User: The target is a BRCT domain-containing protein from Salmonella enterica: MDNIDEAIGIIQRLTDEGRLTIATYEVPTAPTGSKFQGKGVLFTGIRDAQLETQIIAEGGEIKSGISSAVHILVCKDVNTSSGKAKKAREMGIEIIDVLELRRRLL

The starting design is a 76-residue minibinder: SKAVEVYRRLVEIVTFVAENFESASKEERKEILNELIEVEDDIDDYLIDAISEERFERLEKELDQLIRSIAIDVES

In silico complex, binder last:
Amino acid sequence: MDNIDEAIGIIQRLTDEGRLTIATYEVPTAPTGSKFQGKGVLFTGIRDAQLETQIIAEGGEIKSGISSAVHILVCKDVNTSSGKAKKAREMGIEIIDVLELRRRLL
Amino acid sequence: SKAVEVYRRLVEIVTFVAENFESASKEERKEILNELIEVEDDIDDYLIDAISEERFERLEKELDQLIRSIAIDVES
Repeated sequence: MDNIDEAIGIIQRLTDEGRLTIATYEVPTAPTGSKFQGKGVLFTGIRDAQLETQIIAEGGEIKSGISSAVHILVCKDVNTSSGKAKKAREMGIEIIDVLELRRRLL
Repeated sequence: SKAVEVYRRLVEIVTFVAENFESASKEERKEILNELIEVEDDIDDYLIDAISEERFERLEKELDQLIRSIAIDVES
């Protein structure tokens, strides 16, 4: 893929030059809870920065791709046909929707 | 190939963000976020085996950071 460096370069200029008005999120210095201790969490079809921060506060880690380090896949609909969901089913990774995620974080 | 199509779409979307995000409405920013989420899912499906592991990891890291930055913006 001859275009991969082009895409990376564009993204880096966006984030490094401050052209977006938002910066990186603040990561908690230490977890305040343990509801997600040792859990790798991946999202498909949705991203929610506030929920990610709460997962991290509960000892979890947000993953950027499907792997054996992912224990929970969060999606809009548990019947989703996304490639991440198909791989999660094959690997035995638990799939939940956003409502269930919110319940676990309460 | 599908890998090439996903690449072209990724470049188009990030170029669109670079040109338009600052002037975009909240609703338009949400649409951009959704398109980025879709292409990120497609990268896992079609690019993981098409490029070097190093390039794939760099792309995933940078794209994940961009998506989270935009998610923070639309949630604020």

Where do they meet?

Expert: Binder helices 1 and 3 flank the target helix carrying I4, I8, I11 and L14, and helix 3 continues toward the target's Y25, R47 and A49. Binder helix 2 faces the target's T44, G45 and K84. All structures and effects here come from calculations on the interface, with nothing measured in an experiment.

User: With that design as the baseline, what do F21W, E40Y and E60G do?

Expert: Predicted affinity falls, so the baseline stays. On the binder's helix 2, Y40 trades a salt bridge with the target's K84 for a hydrogen bond to the target's S64 backbone. W21 only grazes the target's L20, which F21 rests against, and G60 gives up a faint contact. Losing the charge pair may matter, but the replacements are not tested separately.

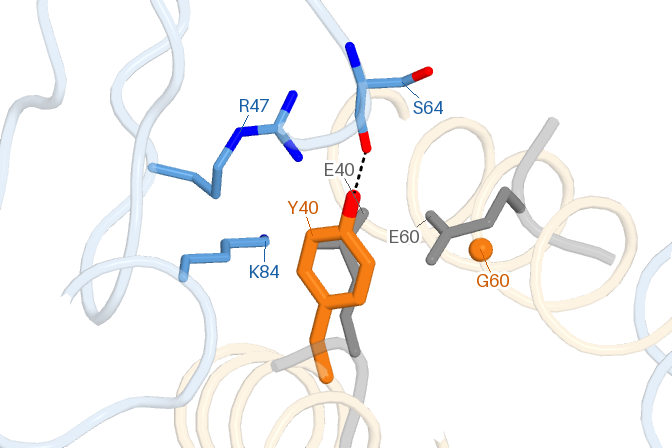
E40Y and E60G near the target's R47, S64 and K84, with old side chains gray, new ones orange and target residues blue. Each close-up shows one of several predicted models, with close polar atoms joined by dashes; only those that persist from model to model count as bonds in the text.

User: And Y7F, E40D and E75Q?

Expert: This step is predicted to stabilize the complex and becomes the baseline. Near the end of helix 3, E75 sits close to the target's D48, acid beside acid. Neutral Q75 plausibly relieves that repulsion while hydrogen bonding to the target backbone at R47 and A49. D40 keeps the salt bridge to the target's K84, and F7 loses a hydrogen bond but adds packing on the target's M1.

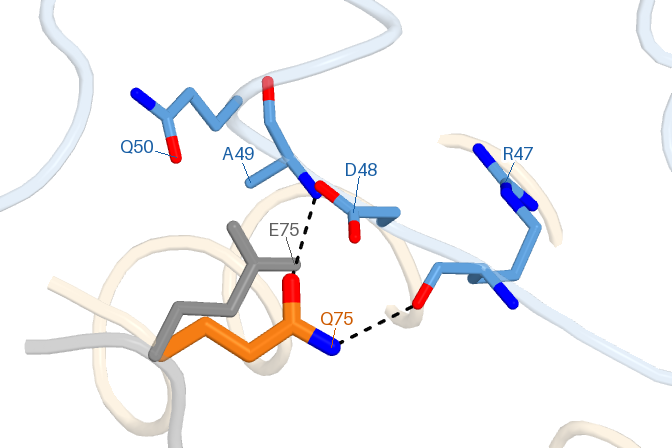
E75Q beside the target's R47, D48, A49 and Q50.

User: What about D41M with E60R?

Expert: Predicted affinity falls, and neither is kept. D41 hydrogen bonds to the target's T44 and G45 backbone and pairs with its K84, whereas methionine merely leans on G45. R60 gains a backbone hydrogen bond but brings positive charge near that same lysine. Either could hurt at a patch suited to acids.

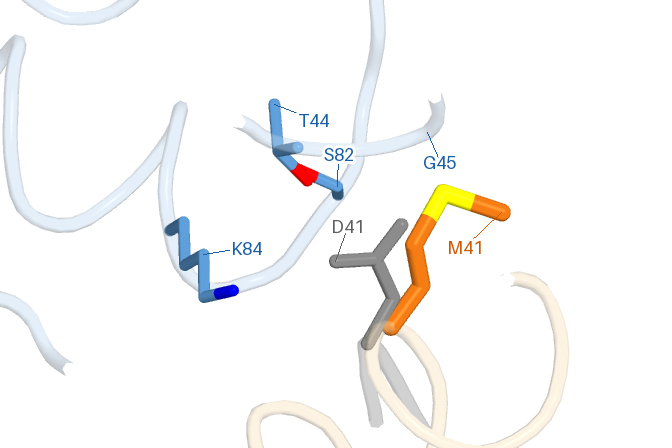
D41M with the target's T44, G45, S82 and K84.

User: How do D40E, R58M and I67D fare?

Expert: They are predicted to destabilize the complex severely and are dropped. Binder positions 40 and 41 both lose their salt bridges to the target's K84, although E60 gains one. M58 still lies on the target's I8, and D67 on its R47. An acid may be a poor substitute for isoleucine against arginine's hydrocarbon stem, but the blame cannot be assigned.

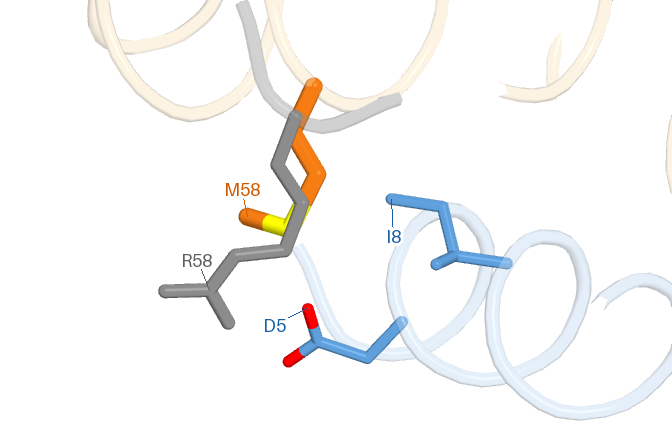
R58M near the target's D5 and I8.

User: What happens with F7L and E62V?

Expert: Predicted affinity drops, leaving the baseline in place. On helix 1, the smaller L7 keeps the target's M1 and I4 but loses N3. On helix 3, V62 adds contact with the target's I8 but cannot hydrogen bond to its Q12. The extra nonpolar contact appears not to cover the losses.

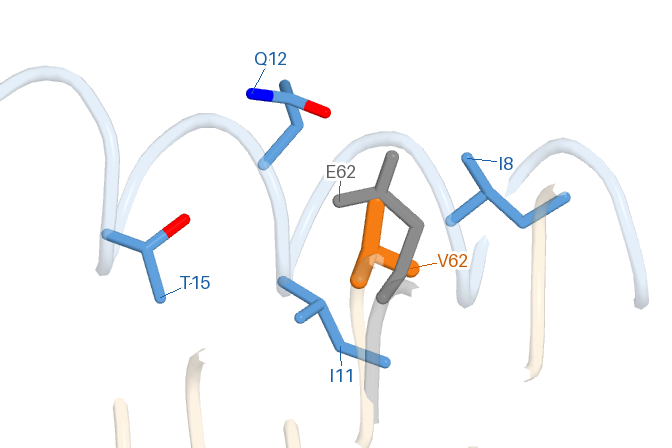
E62V against the target's I8, I11, Q12 and T15.

User: And A3L, D44L and Q75M?

Expert: Predicted affinity falls sharply, so all are discarded. L44 still touches the target's K84 but has no charge to pair with it. M75 rests on the target's A49 and Q50 without glutamine's hydrogen bonds to the backbone, and L3 finds no lasting partner. Swapping polar bonds for simple packing is the likely cost.

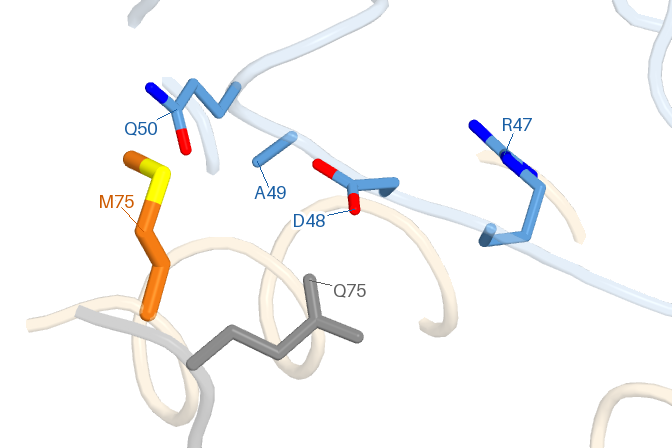
Q75M beside the target's R47, D48, A49 and Q50.

User: What do R58F, E62R and Q65Y do on helix 3?

Expert: Predicted affinity is about unchanged, and the baseline holds. R62 leaves the target's I11 and Q12 for a hydrogen bond with T15 and a salt bridge with D16. F58 covers the target's I8 and Q12, and Y65 reaches its Y25. Binder helix 1 gains some contacts and loses others, so the effects may cancel.

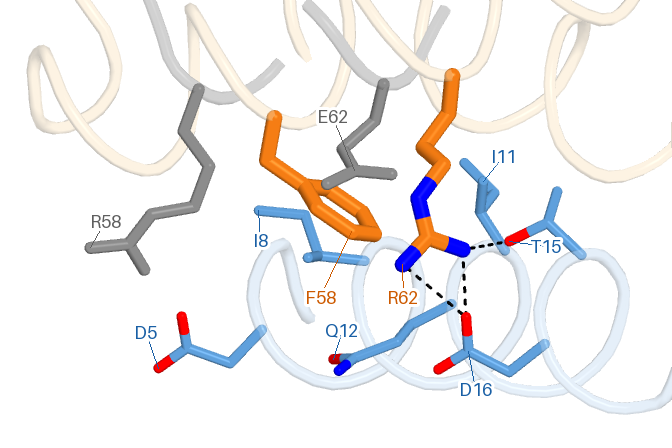
E62R and R58F along the target's I8, I11, Q12, T15 and D16.

User: How about L47K and D64S?

Expert: Predicted affinity rises, making this the baseline. The binder's S64 replaces a salt bridge to the target's R47 with a hydrogen bond, and still touches the target's own S64. K47 has no stable contact, where leucine only brushes the target's M1. The binder's V11 also settles against the target's N3, E6 and A7, so better seating of helix 1 may contribute, though neither replacement is isolated.

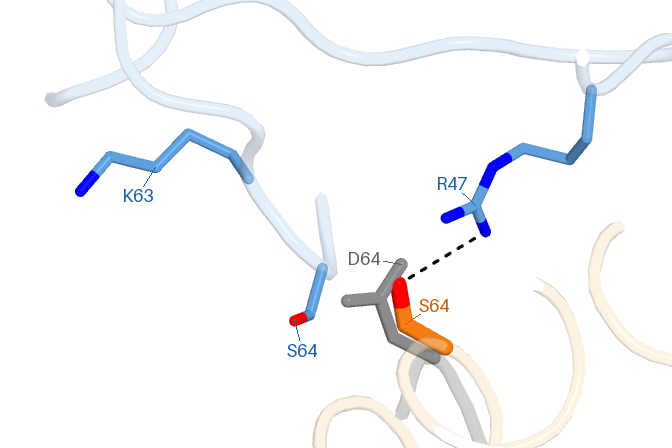
D64S near the target's R47, K63 and S64.

User: What follows from D45S, S64Q and S69V?

Expert: A large destabilization is predicted, and they are set aside. Q64 keeps serine's partners on the target, and S45, like aspartate, hardly reaches the target's G83. V69 gains contact with the target's L20, while the binder's E22 loses T21. These modest shifts do not explain so large a fall.

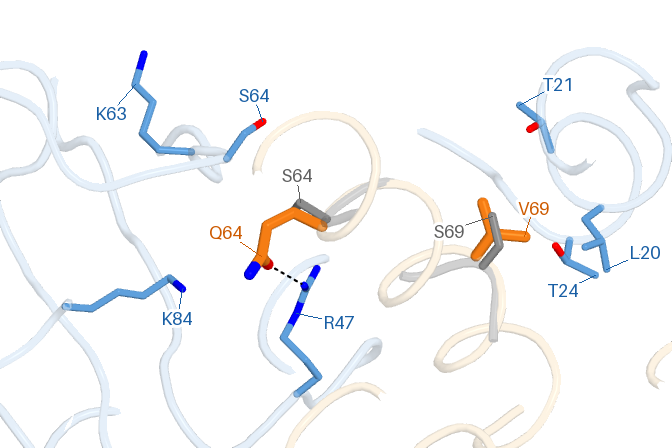
S64Q and S69V with target residues including L20, T21, R47 and S64.

User: And L66N with Q75V?

Expert: Predicted affinity falls steeply, and the pair is rejected. No reliable bound arrangement emerges, so the new contacts are unknown. In the baseline, L66 lies on the target's hydrophobic I11 and L14, a surface ill suited to asparagine. Valine's side chain also cannot make Q75's hydrogen bonds to the target backbone.

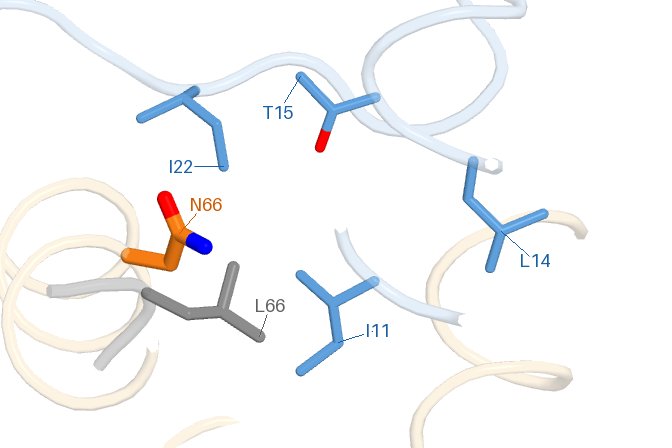
L66N with the target's I11, L14, T15 and I22.

User: What about V14L, R68I and S69E?

Expert: Predicted affinity barely moves, so the baseline remains. L14 meets the same target residues as valine: A7, I10 and I11. I68 gives up a salt bridge to the target's E52 and a hydrogen bond to T53, packing on A49 instead, while E69 rests on the target's I22. Arginine's polar bonds seem dispensable in this combination.

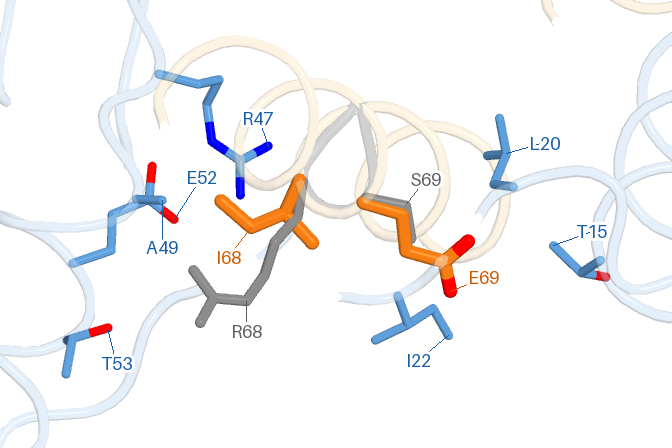
R68I and S69E near the target's I22, A49, E52 and T53.

User: How do L10I, L63V and I72Q turn out?

Expert: The step is predicted to destabilize the complex and is not kept. I10 and V63 make only glancing contact with the target's A7 and I11, where the leucines pack. Q72 exchanges contact with the target's Y25 for a hydrogen bond to E26. Each thins the nonpolar packing, a plausible shared cause.

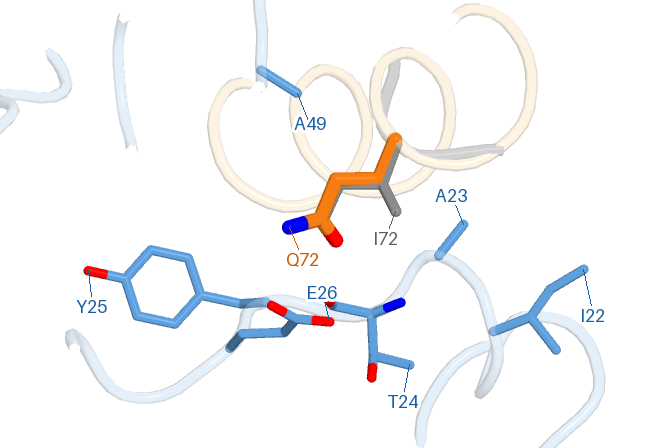
I72Q among the target's T24, Y25, E26 and A49.

User: And A18E, D44E and S69L?

Expert: Predicted affinity rises, and the baseline takes all three. On helix 1, E18 keeps alanine's contact with the target's L14 and adds I10, along with salt bridges to R13 and R19. The longer E44 shifts its salt bridge from the target's K84 to K87 and also meets I66. L69 packs on the target's T15 and Y25, where serine has only faint contacts nearby. Greater reach with matching chemistry could help at each position.

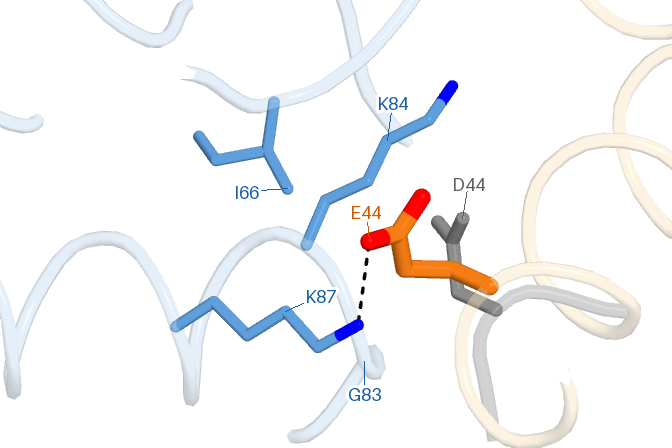
D44E with the target's I66, G83, K84 and K87.

User: What do V14L and F21Y do on helix 1?

Expert: The predicted stability is essentially the same, and neither is adopted. L14 adds the target's A7 to valine's contacts with I10 and I11. Y21 rests on the target's L20 as phenylalanine does, its hydroxyl finding no partner. Both positions seem to tolerate a slightly larger side chain.

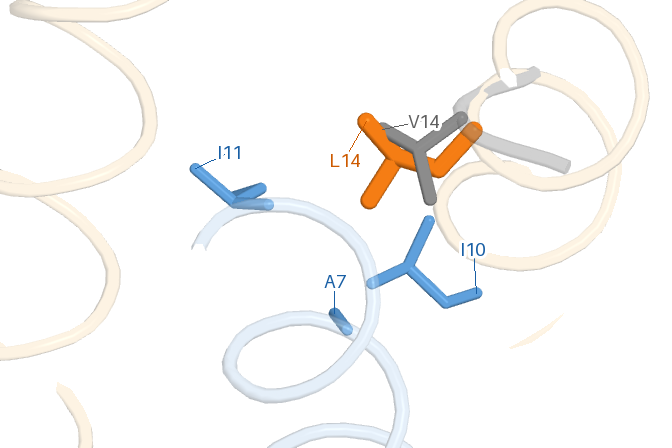
V14L against the target's A7, I10 and I11.

User: And V14L together with D40E and R55K?

Expert: Predicted affinity stays level, as does the choice of baseline. L14 again adds the target's A7. E40 pairs with the target's R47 as well as K84, and K55 with its D2 as well as D5. Meanwhile the binder's E62 loses the target's Q12 and L69 loses T15, perhaps offsetting the new salt bridges.

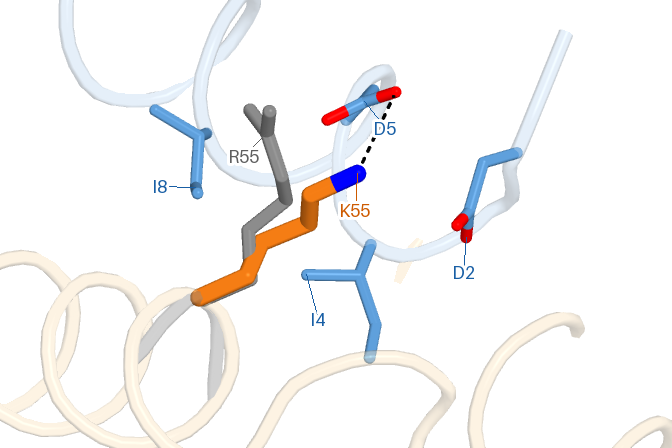
R55K near the target's D2, I4, D5 and I8.

User: What comes of D41G, L59I and R68H?

Expert: They are predicted to destabilize the complex greatly and go no further. Glycine removes D41's bonds to the target's T44, G45 and K84, and can weaken a helix; the binder's E44 also loses the target's K87. I59 adds the target's A7, while H68 keeps only a hydrogen bond to its E52. Since R68I is tolerated in an earlier combination, D41G is the stronger suspect.

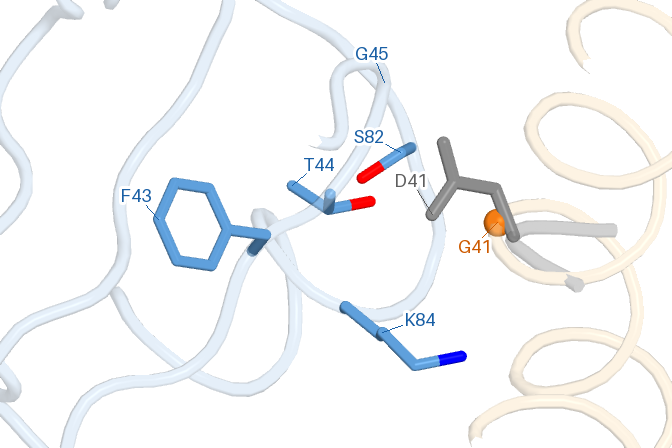
D41G beside the target's T44, G45, S82 and K84.

User: How about R58Y, E60H and Q65Y?

Expert: No appreciable change in affinity is predicted, so the baseline stands. Y58 keeps the target's I8 and hydrogen bonds to its Q12. H60 bonds to the target's S64 backbone, and Y65 newly covers the target's T15 and Y25. Packing lost elsewhere, including the binder's E62 on the target's I11, may balance these gains.

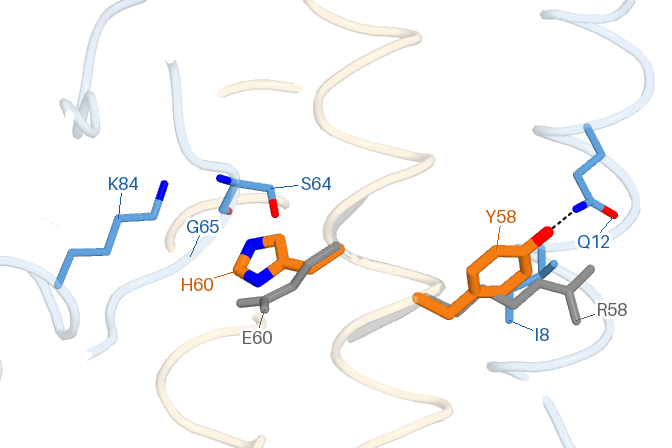
E60H and R58Y near the target's I8, Q12, S64 and K84.

User: And F7N, K61D and Q75H?

Expert: Predicted affinity plunges, and none is retained. N7 touches the target's N3 but gives up phenylalanine's hydrophobic contact with I4. H75 only skims the target's Q50, losing the backbone hydrogen bonds at R47 and A49. A new hydrogen bond from D61 to the target's S64 apparently cannot compensate.

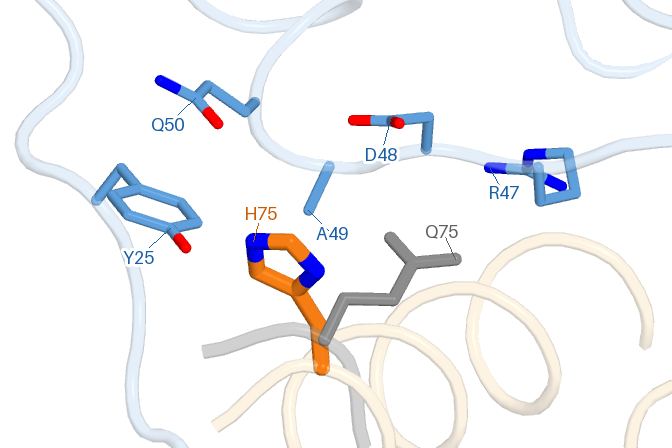
Q75H beside the target's R47, D48, A49 and Q50.

User: What do D40E, D45L and A50G do?

Expert: Predicted affinity falls, and the baseline is kept. E40 preserves the salt bridge to the target's K84, L45 packs on its G83, and G50, in a binder loop, loses a faint contact with the target's I4. The binder's E44 also loses a backbone hydrogen bond to the target's K87. These contacts offer no clear cause.

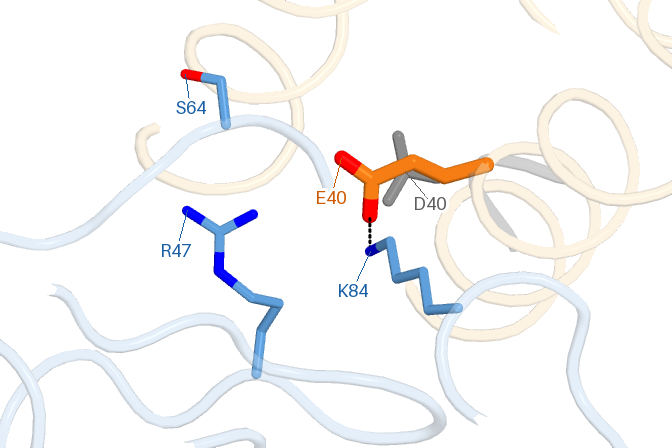
D40E near the target's R47, S64 and K84.

User: Which design is best overall?

Expert: The one carrying Y7F, A18E, E40D, D44E, L47K, D64S, S69L and E75Q. Its predicted affinity is far above that of the start, and its interface is modelled with confidence.

Its sequence is: SKAVEVFRRLVEIVTFVEENFESASKEERKEILNELIEVDDDIEDYKIDAISEERFERLEKELSQLIRLIAIDVQS

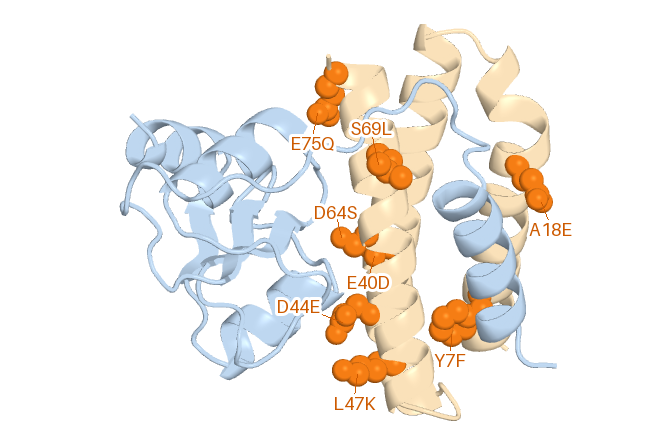
The final complex, with the target pale blue, the binder pale orange and side chains that differ from the start as orange spheres.

User: What does this target want from a binder?

Expert: The predictions favor nonpolar cover for the target helix running from I4 to L14, supplied by the binder's F7, L10, V14, L59, L63 and L66. Leucine also fits at binder position 14, and L69 extends the cover to the target's T15 and Y25.

Around that core, they favor acids facing the target's basic residues: E18 toward R13 and R19, D40 and D41 toward K84, and E44 toward K87. D41 also hydrogen bonds to the target's T44 and G45, and both steps that replace it lower predicted affinity. By the target's R47 and D48, the favored binder residues are neutral and polar, with serine at 64 and glutamine at 75. Binder positions 58 and 65 accept aromatic rings without a net gain.

The predictions argue against smaller or polar side chains in the hydrophobic core, against removing the acids at binder positions 40, 41 and 44, and against a residue at 75 that cannot bond to the target backbone. Because the replacements come in groups, these preferences are inferred from patterns across steps.